User: The target is a type III secretion system chaperone from Hydrogenophaga.

Target sequence: MFRFATHDPRRHLVDWLAAMRCAWYPVALDVALNPSQDPGSLLAAQCKVGTETVLLQHDLENRPDHARVVCVLGPLPGPDPLPMLLSLLQGNLLIALRGRGAVLGLEAGADAVCLTDELCLAEGAEAAFRVRLRHLASQAERWRRGLLFPEAWS

Starting minibinder: SSEKEKEKEELIEIMEENIKIANQIIKELDKSSKNNDDNSEYKKELKEVLKEKLKEFKEILLELKSQ

A model of the two together, with the target as the first chain:
């Protein structure tokens, strides 16, 4: 009876972030373990993955089966954002050609450049969740170092 | 088949983000044009190219979603 899997994606997210504590810094785990219990259906958490800070969002009401994950790459350049914005278009086309899954974008308010992905929270998806999260952080590090945008970050 | 569906969904997401980015570029070009700088002709040309690319992105997006 109690052996049947329960479909509780919110619980999966919390449990998986807790389980990653030993491999990652406790600060990110402490944020994940103390989610706001009253933001309605929306949960936000923050984790450190290698050198990268990853924001996780779970919308239980509208997108219950996936967590949206975001790495902020940096601010949009103040005086002239056009070269960066054009580089984002080119970067996304390169990502599409190679099938990487993560997406370059602008965070709400268009003040920050970010790298985003959607991670499955289904029963049994923990290994894939970990792999994609590490891949996102690795890609974010490469973009930040200018390996994919050398002109935009110099 | 399942591999193809994932690739389609990823391409949809990329096209949706590129539409947002292209719209932001157009907004930035509109702000610069109001400033009457020396590059106004170049910026008008770029804006028209981006409007054409936006149309292409939206058409590709509709085709992908109809599959």
């Amino acid at each position: 009876m109690f052996r049947f899997a329960t479909h509780d994606p919110r619980r999966h997210l919390v449990d998986w972030l807790a389980a990653m504590r030993c491999a990652w810094y406790p600060v990110a785990l402490d944020v994940a373990l103390n989610p706001s219990q009253d933001p309605g259906s929306l949960l936000a958490a923050q984790c450190k993955v290698g050198t990268e800070t990853v924001l996780l969002q779970h919308d239980l009401e509208n997108r219950p089966d996936h967590a949206r994950v975001v790495c902020v790459l940096g601010p949009l350049p103040g005086p002239d954002p056009l070269p960066m914005l054009l580089s984002l278009l080119q970067g996304n086309l390169l990502i599409a050609l190679r099938g990487r899954g993560a997406v370059l974008g602008l965070e709400a308010g268009a003040d920050a450049v970010c790298l985003t992905d959607e991670l499955c929270l289904a029963e049994g998806a923990e290994a894939a969740f970990r792999v994609r999260l590490r891949h996102l952080a690795s890609q974010a590090e490469r973009w930040r170092r200018g390996l994919l945008f050398p002109e935009a970050w110099s | 088949s399942s591999e193809k569906e994932k690739e389609k969904e990823e391409l949809i997401e990329i096209m949706e983000e590129n539409i947002k980015i292209a719209n932001q570029i157009i907004k930035e070009l509109d702000k610069s044009s109001k400033n009457n700088d020396d590059n106004s002709e170049y910026k008008k040309e770029l804006k028209e190219v981006l409007k054409e690319k936006l149309k292409e992105f939206k058409e590709i997006l509709l085709e992908l979603k109809s599959q």

All structures and binding changes here are computed predictions, unconfirmed by measurement.

The first step replaces three binder residues: E13→K and A22→Q in helix 1, and L50→Q in helix 2. The starting design has no reliable pose, so their contacts are unknown. Is this harmful or helpful to the complex?

Model: Harmful, in the prediction. The pose stays uncertain, so no contacts explain the loss, and the start remains the working design.

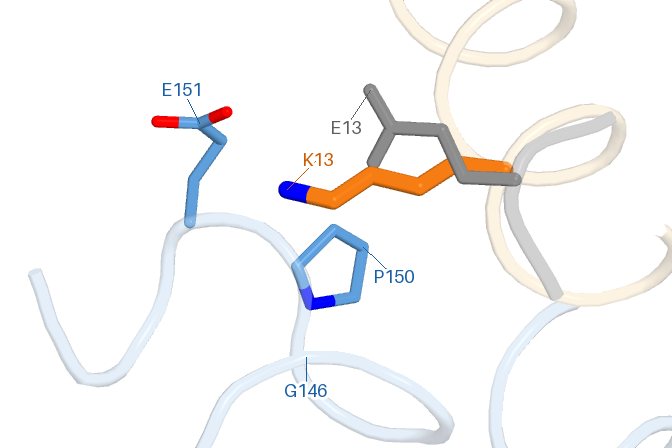
E13→K near target G146, P150 and E151, with the old binder overlaid on the new pose; old side chains are gray, new ones orange and target residues blue. Only one of the repeated predictions is pictured each time, with dashes for its possible hydrogen bonds; a bond that most other predictions lack is treated as absent in the text.

User: Is E17→K, at another helix 1 position with unknown contacts, favourable for binding?

Model: No, it is predicted to be unfavourable. The charge reversal yields no dependable pose to interpret, and E17 stays.

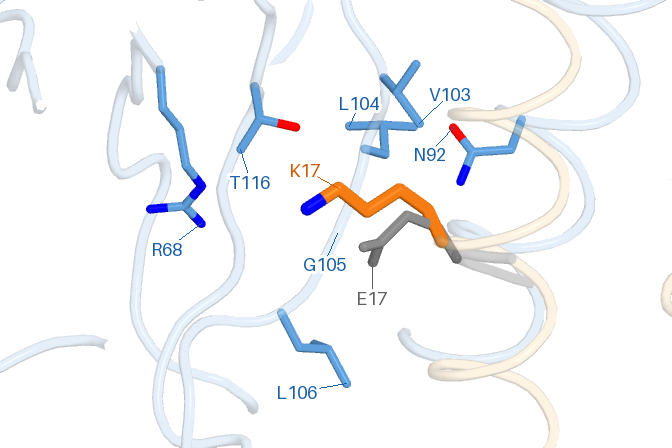
E17→K near target R68, V103 and G105.

User: What does L50→K do to affinity? Its partners are also unknown.

Model: It lowers predicted affinity, again without a settled pose. Losing the leucine might weaken packing between the binder's helices, but that is conjecture.

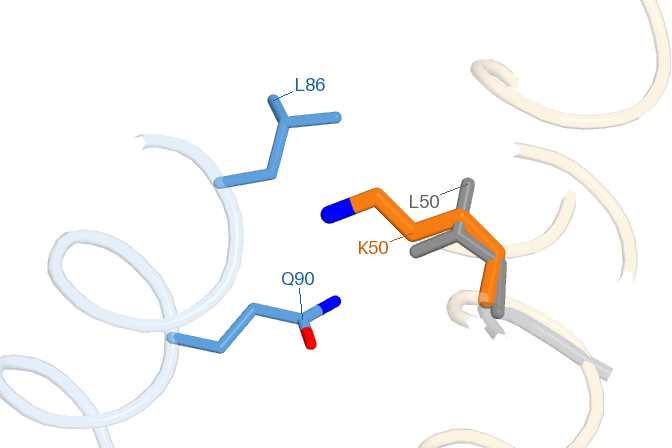
L50→K near target L86 and Q90, with the old binder overlaid on the new pose.

User: Does L29→Q, late in helix 1 and likewise without known partners, hurt or help?

Model: It hurts modelled binding. The placement is still too uncertain to say why, and the starting design stands.

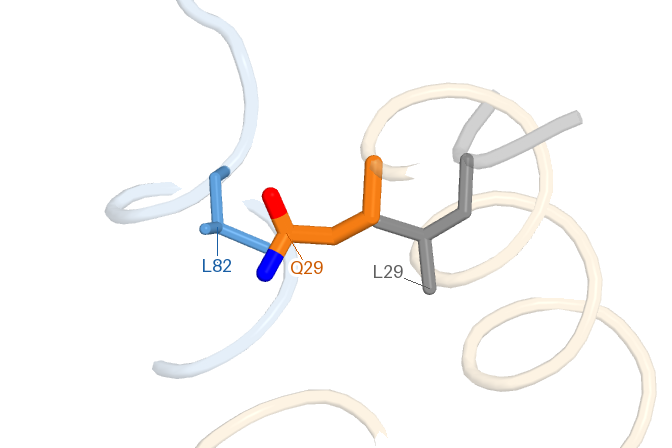
L29→Q near target L82.

User: Back at E13, whose contacts are undefined, is E13→R harmful or helpful?

Model: Helpful, by a large predicted margin, and this becomes the working design. A credible pose appears, with R13 forming a salt bridge to target D117 and packing against E118, despite the nearby positive charge of target R132. Arginine probably suits this acidic patch better than a repelled glutamate. Lysine brought no such gain, but it came with two other replacements.

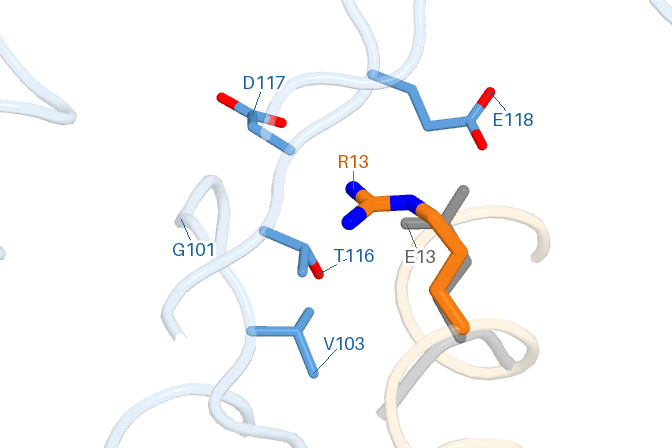
E13→R near target T116, D117 and E118.

User: Next come I14→Q, Q24→M and I25→W. I14 rests on target N92, A96 and V103, Q24 on L85, L106 and A110, and I25 on L82, L85, L86 and L89. Is the set favourable?

Model: No, strongly unfavourable in the prediction, and it is dropped. The pose becomes unreliable. Glutamine may be too polar for its site, or tryptophan too bulky among the leucines, but their effects cannot be separated.

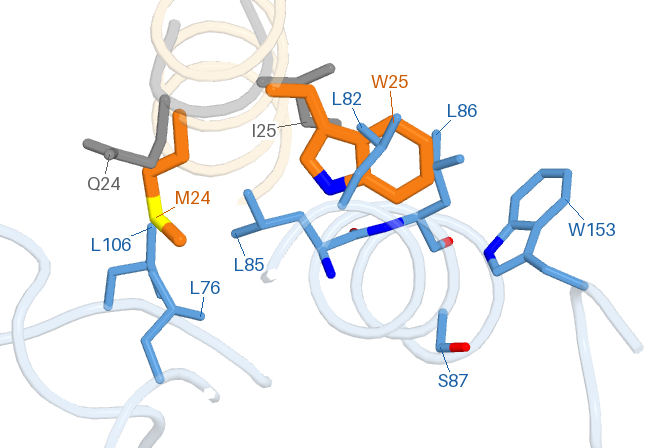
I25→W and Q24→M, overlaid on the earlier pose near target L82, L85, L86 and L106.

User: E28, toward the end of helix 1, lies against target P81. What does E28→R do to affinity?

Model: It lowers predicted affinity, so E28 stays. R28 keeps P81 and adds a salt bridge to target D111, while binder E17 gains a hydrogen bond to the target's L106 backbone. However, binder I21 loses target L85, and that packing may be worth more than the new polar contacts.

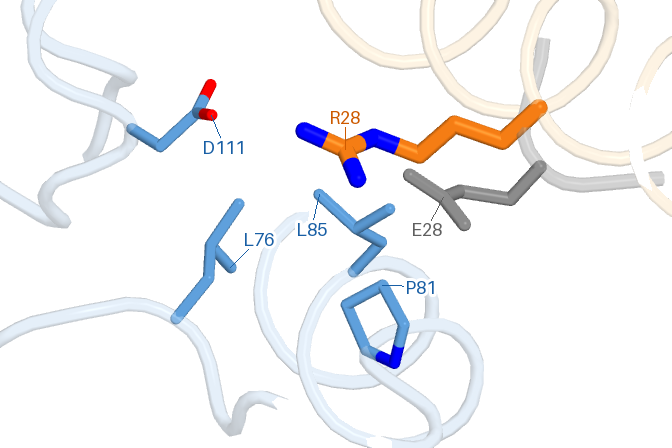
E28→R near target P81, L85 and D111.

User: Do I14→L, E17→Y and E28→Q hurt or help? I14 meets target N92, A96 and V103, E17 meets V103 and G105, and E28 meets P81.

Model: They hurt predicted binding badly and are discarded. With no trustworthy pose left, no single replacement can be blamed.

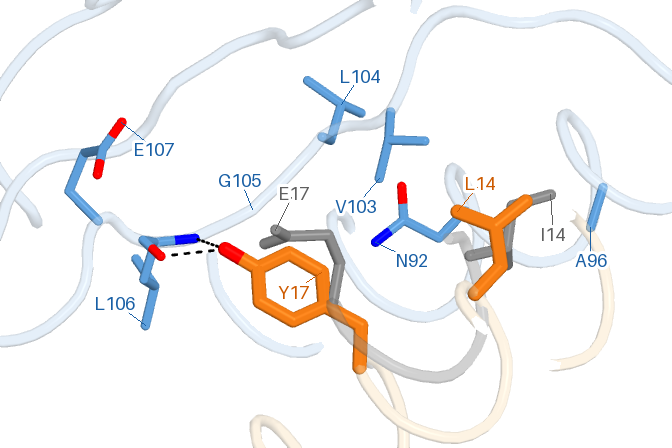
E17→Y and I14→L near target N92, A96, V103 and G105.

User: Q24 sits against target L85, L106 and A110. Is Q24→R harmful or helpful?

Model: Helpful, as computed, and R24 joins the working design. It keeps both leucine contacts, hydrogen-bonds to the A110 backbone and forms a salt bridge with target D111. Arginine likely fits because its carbon chain covers the leucines while its charged tip reaches the acid.

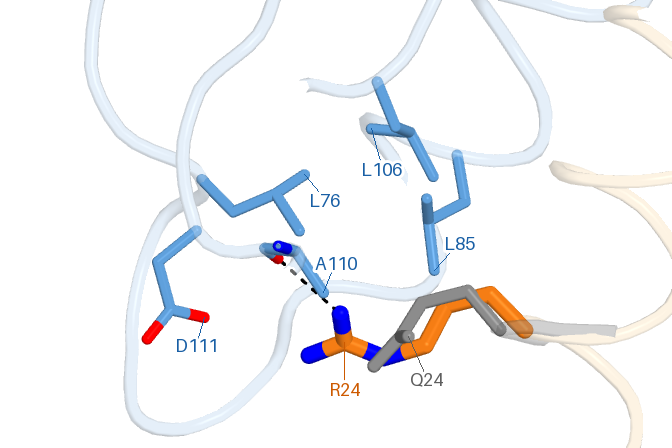
Q24→R near target L85, L106, A110 and D111.

User: E17 lies against target V103. Is E17→L favourable?

Model: No, the predicted loss is large, and E17 is retained. Leucine still touches V103, and binder R13 even adds packing on V103 and a hydrogen bond to the target's T116 backbone. The contacts do not explain this result.

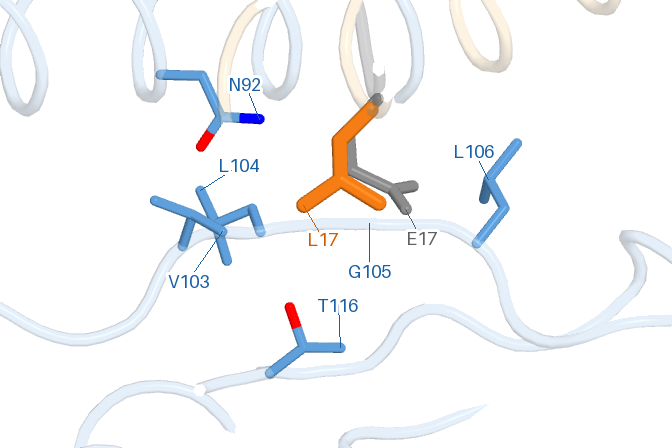
E17→L near target V103, G105 and T116.

User: What do K6→L, I25→E and E28→N do to affinity? K6 grazes target R100, I25 sits among L82, L85, L86 and L89, and E28 touches P81 and L82.

Model: They lower predicted affinity sharply and are not kept. The binder no longer has a well-defined placement. Burying a glutamate among leucines is a plausible cause, though it is not tested alone.

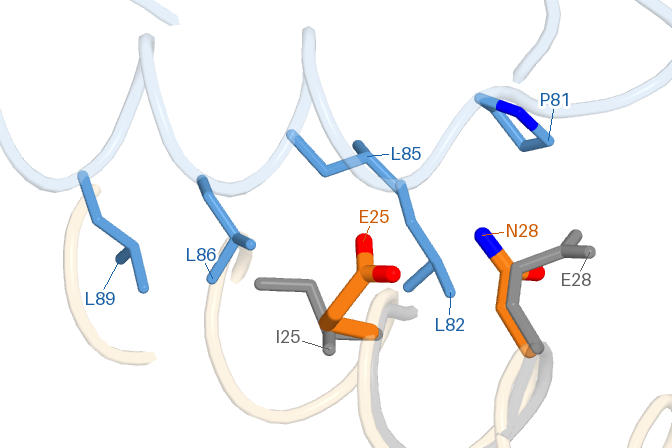
I25→E and E28→N, overlaid on the earlier pose near target P81, L82, L85, L86 and L89.

User: Do R13→Y, E17→W and A22→I hurt or help? R13 pairs with target D117 and touches E118, E17 contacts V103, and A22 just brushes L89.

Model: They hurt in the prediction, leaving the working design as it is. On the target, Y13 packs against V103, T116, D117 and E118 and hydrogen-bonds to T116. W17 covers V103, G105, L106 and T116, and I22 meets L89. The broader contact may not repay the lost salt bridge, although any of the three could contribute.

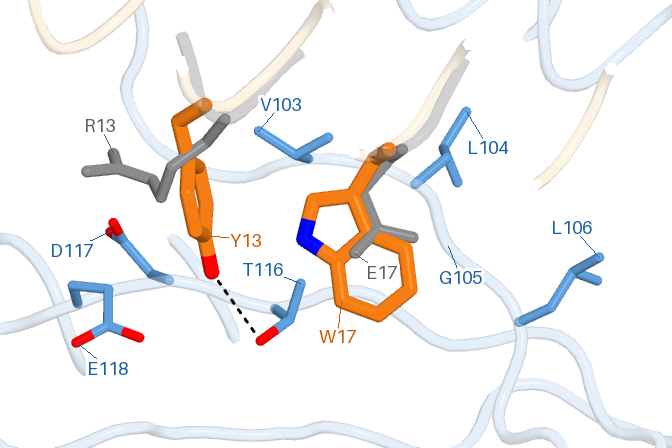
R13→Y and E17→W near target V103, T116, D117 and E118.

User: E3, at the start of helix 1, hardly reaches target R100. Is E3→P harmful or helpful?

Model: Neither; the prediction is roughly neutral, and E3 stays. Proline makes no lasting target contact. It is probably tolerated because a helix's first turn does not need the backbone NH that proline lacks.

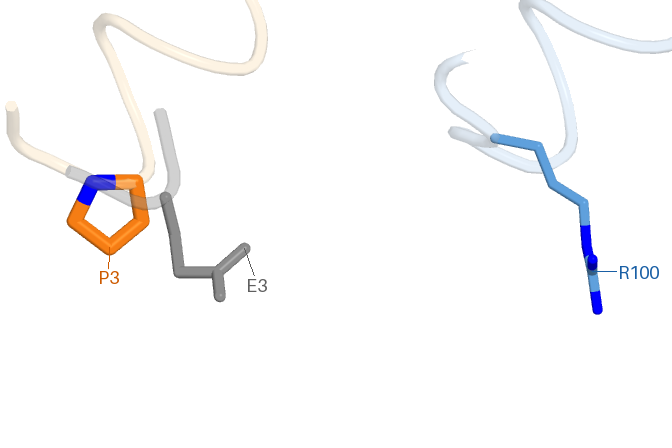
E3→P near target R100.

User: Are K6→F, N18→Y and E28→L favourable together? K6 skims target R100, N18 packs against L89 and N92 and hydrogen-bonds to the latter, and E28 touches P81 and L82.

Model: No, they are computed to be unfavourable and are set aside. F6 only grazes target H66 and E118, Y18 keeps just L89, and L28 just P81. The lost N92 hydrogen bond may matter, but this step does not isolate it.

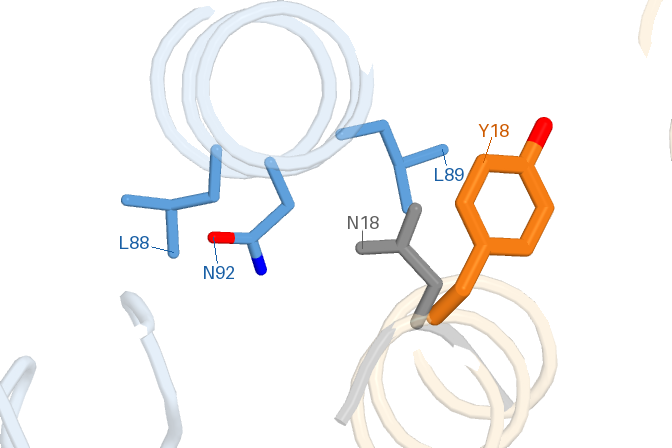
N18→Y near target L88, L89 and N92.

User: R24 covers target L85 and L106, bonds to the A110 backbone and pairs with D111. What does R24→Y do to affinity?

Model: It lowers predicted affinity, so R24 remains. Tyrosine packs against target L76, L85, L106 and A110 but makes neither polar link. Other contacts shift both ways: binder L11 gains target A96, for example, while I21 loses L85. Since arginine outperforms both glutamine and tyrosine here, its charged tip probably matters.

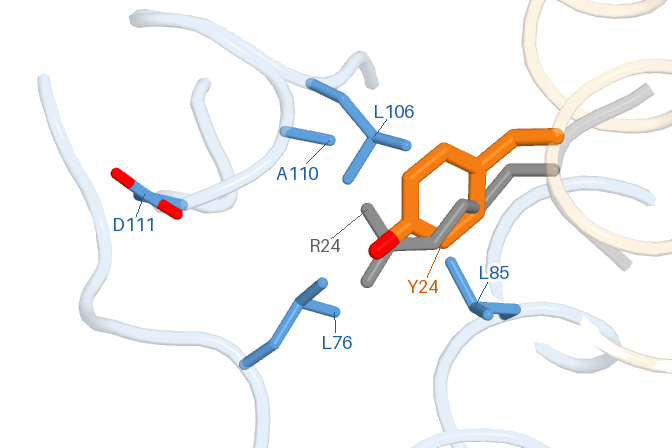
R24→Y near target L76, L85, L106 and D111.

User: Do K6→E, E10→F and E28→Y hurt or help? K6 lightly touches target R100, E10 forms salt bridges with R100 and R132, and E28 rests on P81 and L82.

Model: They help predicted binding, and all three enter the working design. E6 now pairs with target R132, and F10 spreads over I95, A96, G99, R100, G101 and V103. Y28 keeps its packing and hydrogen-bonds to target D80. Binder L46 gains target L82, while I25 loses L82 and L86, and N18 packs less against N92. Plausibly E6 takes over the charge pairing while F10 fills a largely nonpolar patch, but the credit belongs to the set.

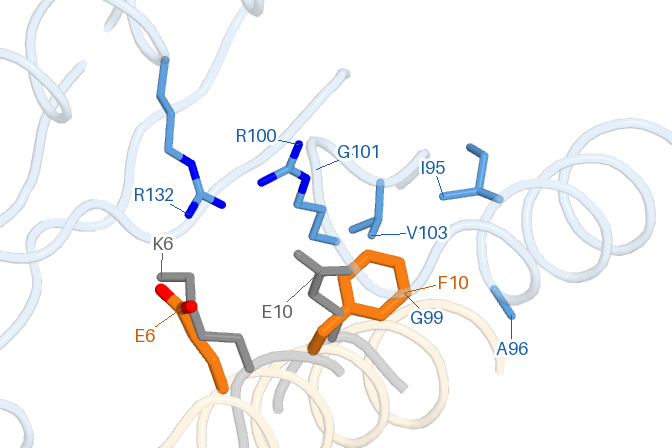
E10→F and K6→E near target I95, A96, R100, V103 and R132.

User: K20, midway along helix 1, makes only glancing contact with target L106. Is K20→A harmful or helpful?

Model: Neither; predicted binding is about the same, and K20 stays. Alanine has no steady target partner, while binder E6 gains a salt bridge to target R100 and E17 loses G105. The lysine seems to contribute little.

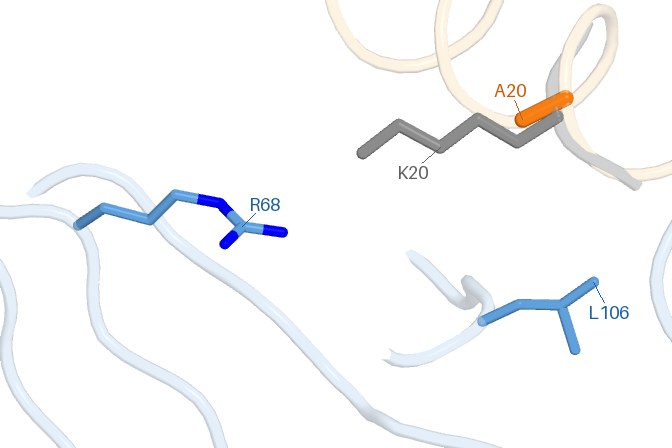
K20→A near target R68 and L106.

User: Which design is best overall?

Model: The one carrying K6→E, E10→F, E13→R, Q24→R and E28→Y. It has a confidently modelled interface and is predicted to bind far better than the start.

Final sequence: SSEKEEEKEFLIRIMEENIKIANRIIKYLDKSSKNNDDNSEYKKELKEVLKEKLKEFKEILLELKSQ

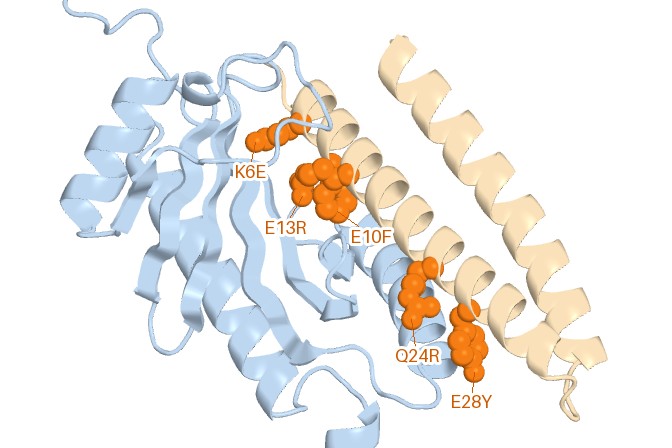
The final complex, with the target pale blue, the binder pale orange and side chains that differ from the start as orange spheres.

User: What does this target want from a binder?

Model: The predictions favor one helix laying nonpolar side chains along the target. Binder F10 and I14 cover the patch around target I95, A96 and V103. I21 and I25 meet the leucines around L85 and L89, and L46 reaches L82 from helix 2.

Polar partners flank that strip. The clearest gains come from arginine at binder position 13, facing target D117, and at 24, facing D111. E6 pairs with target R132 and Y28 bonds to D80, though these two and F10 are supported only as a group. The predictions also favor keeping E17 beside target V103 and, less certainly, N18 for its hydrogen bond to N92. Positions 3 and 20 look tolerant.

They disfavor leucine at 17, tyrosine at 24 and arginine at 28. Combined replacements also caution against a polar residue at 14, or a charged or very bulky one at 25. Extra contacts alone do not ensure better predicted binding, especially when they displace a salt bridge or existing packing.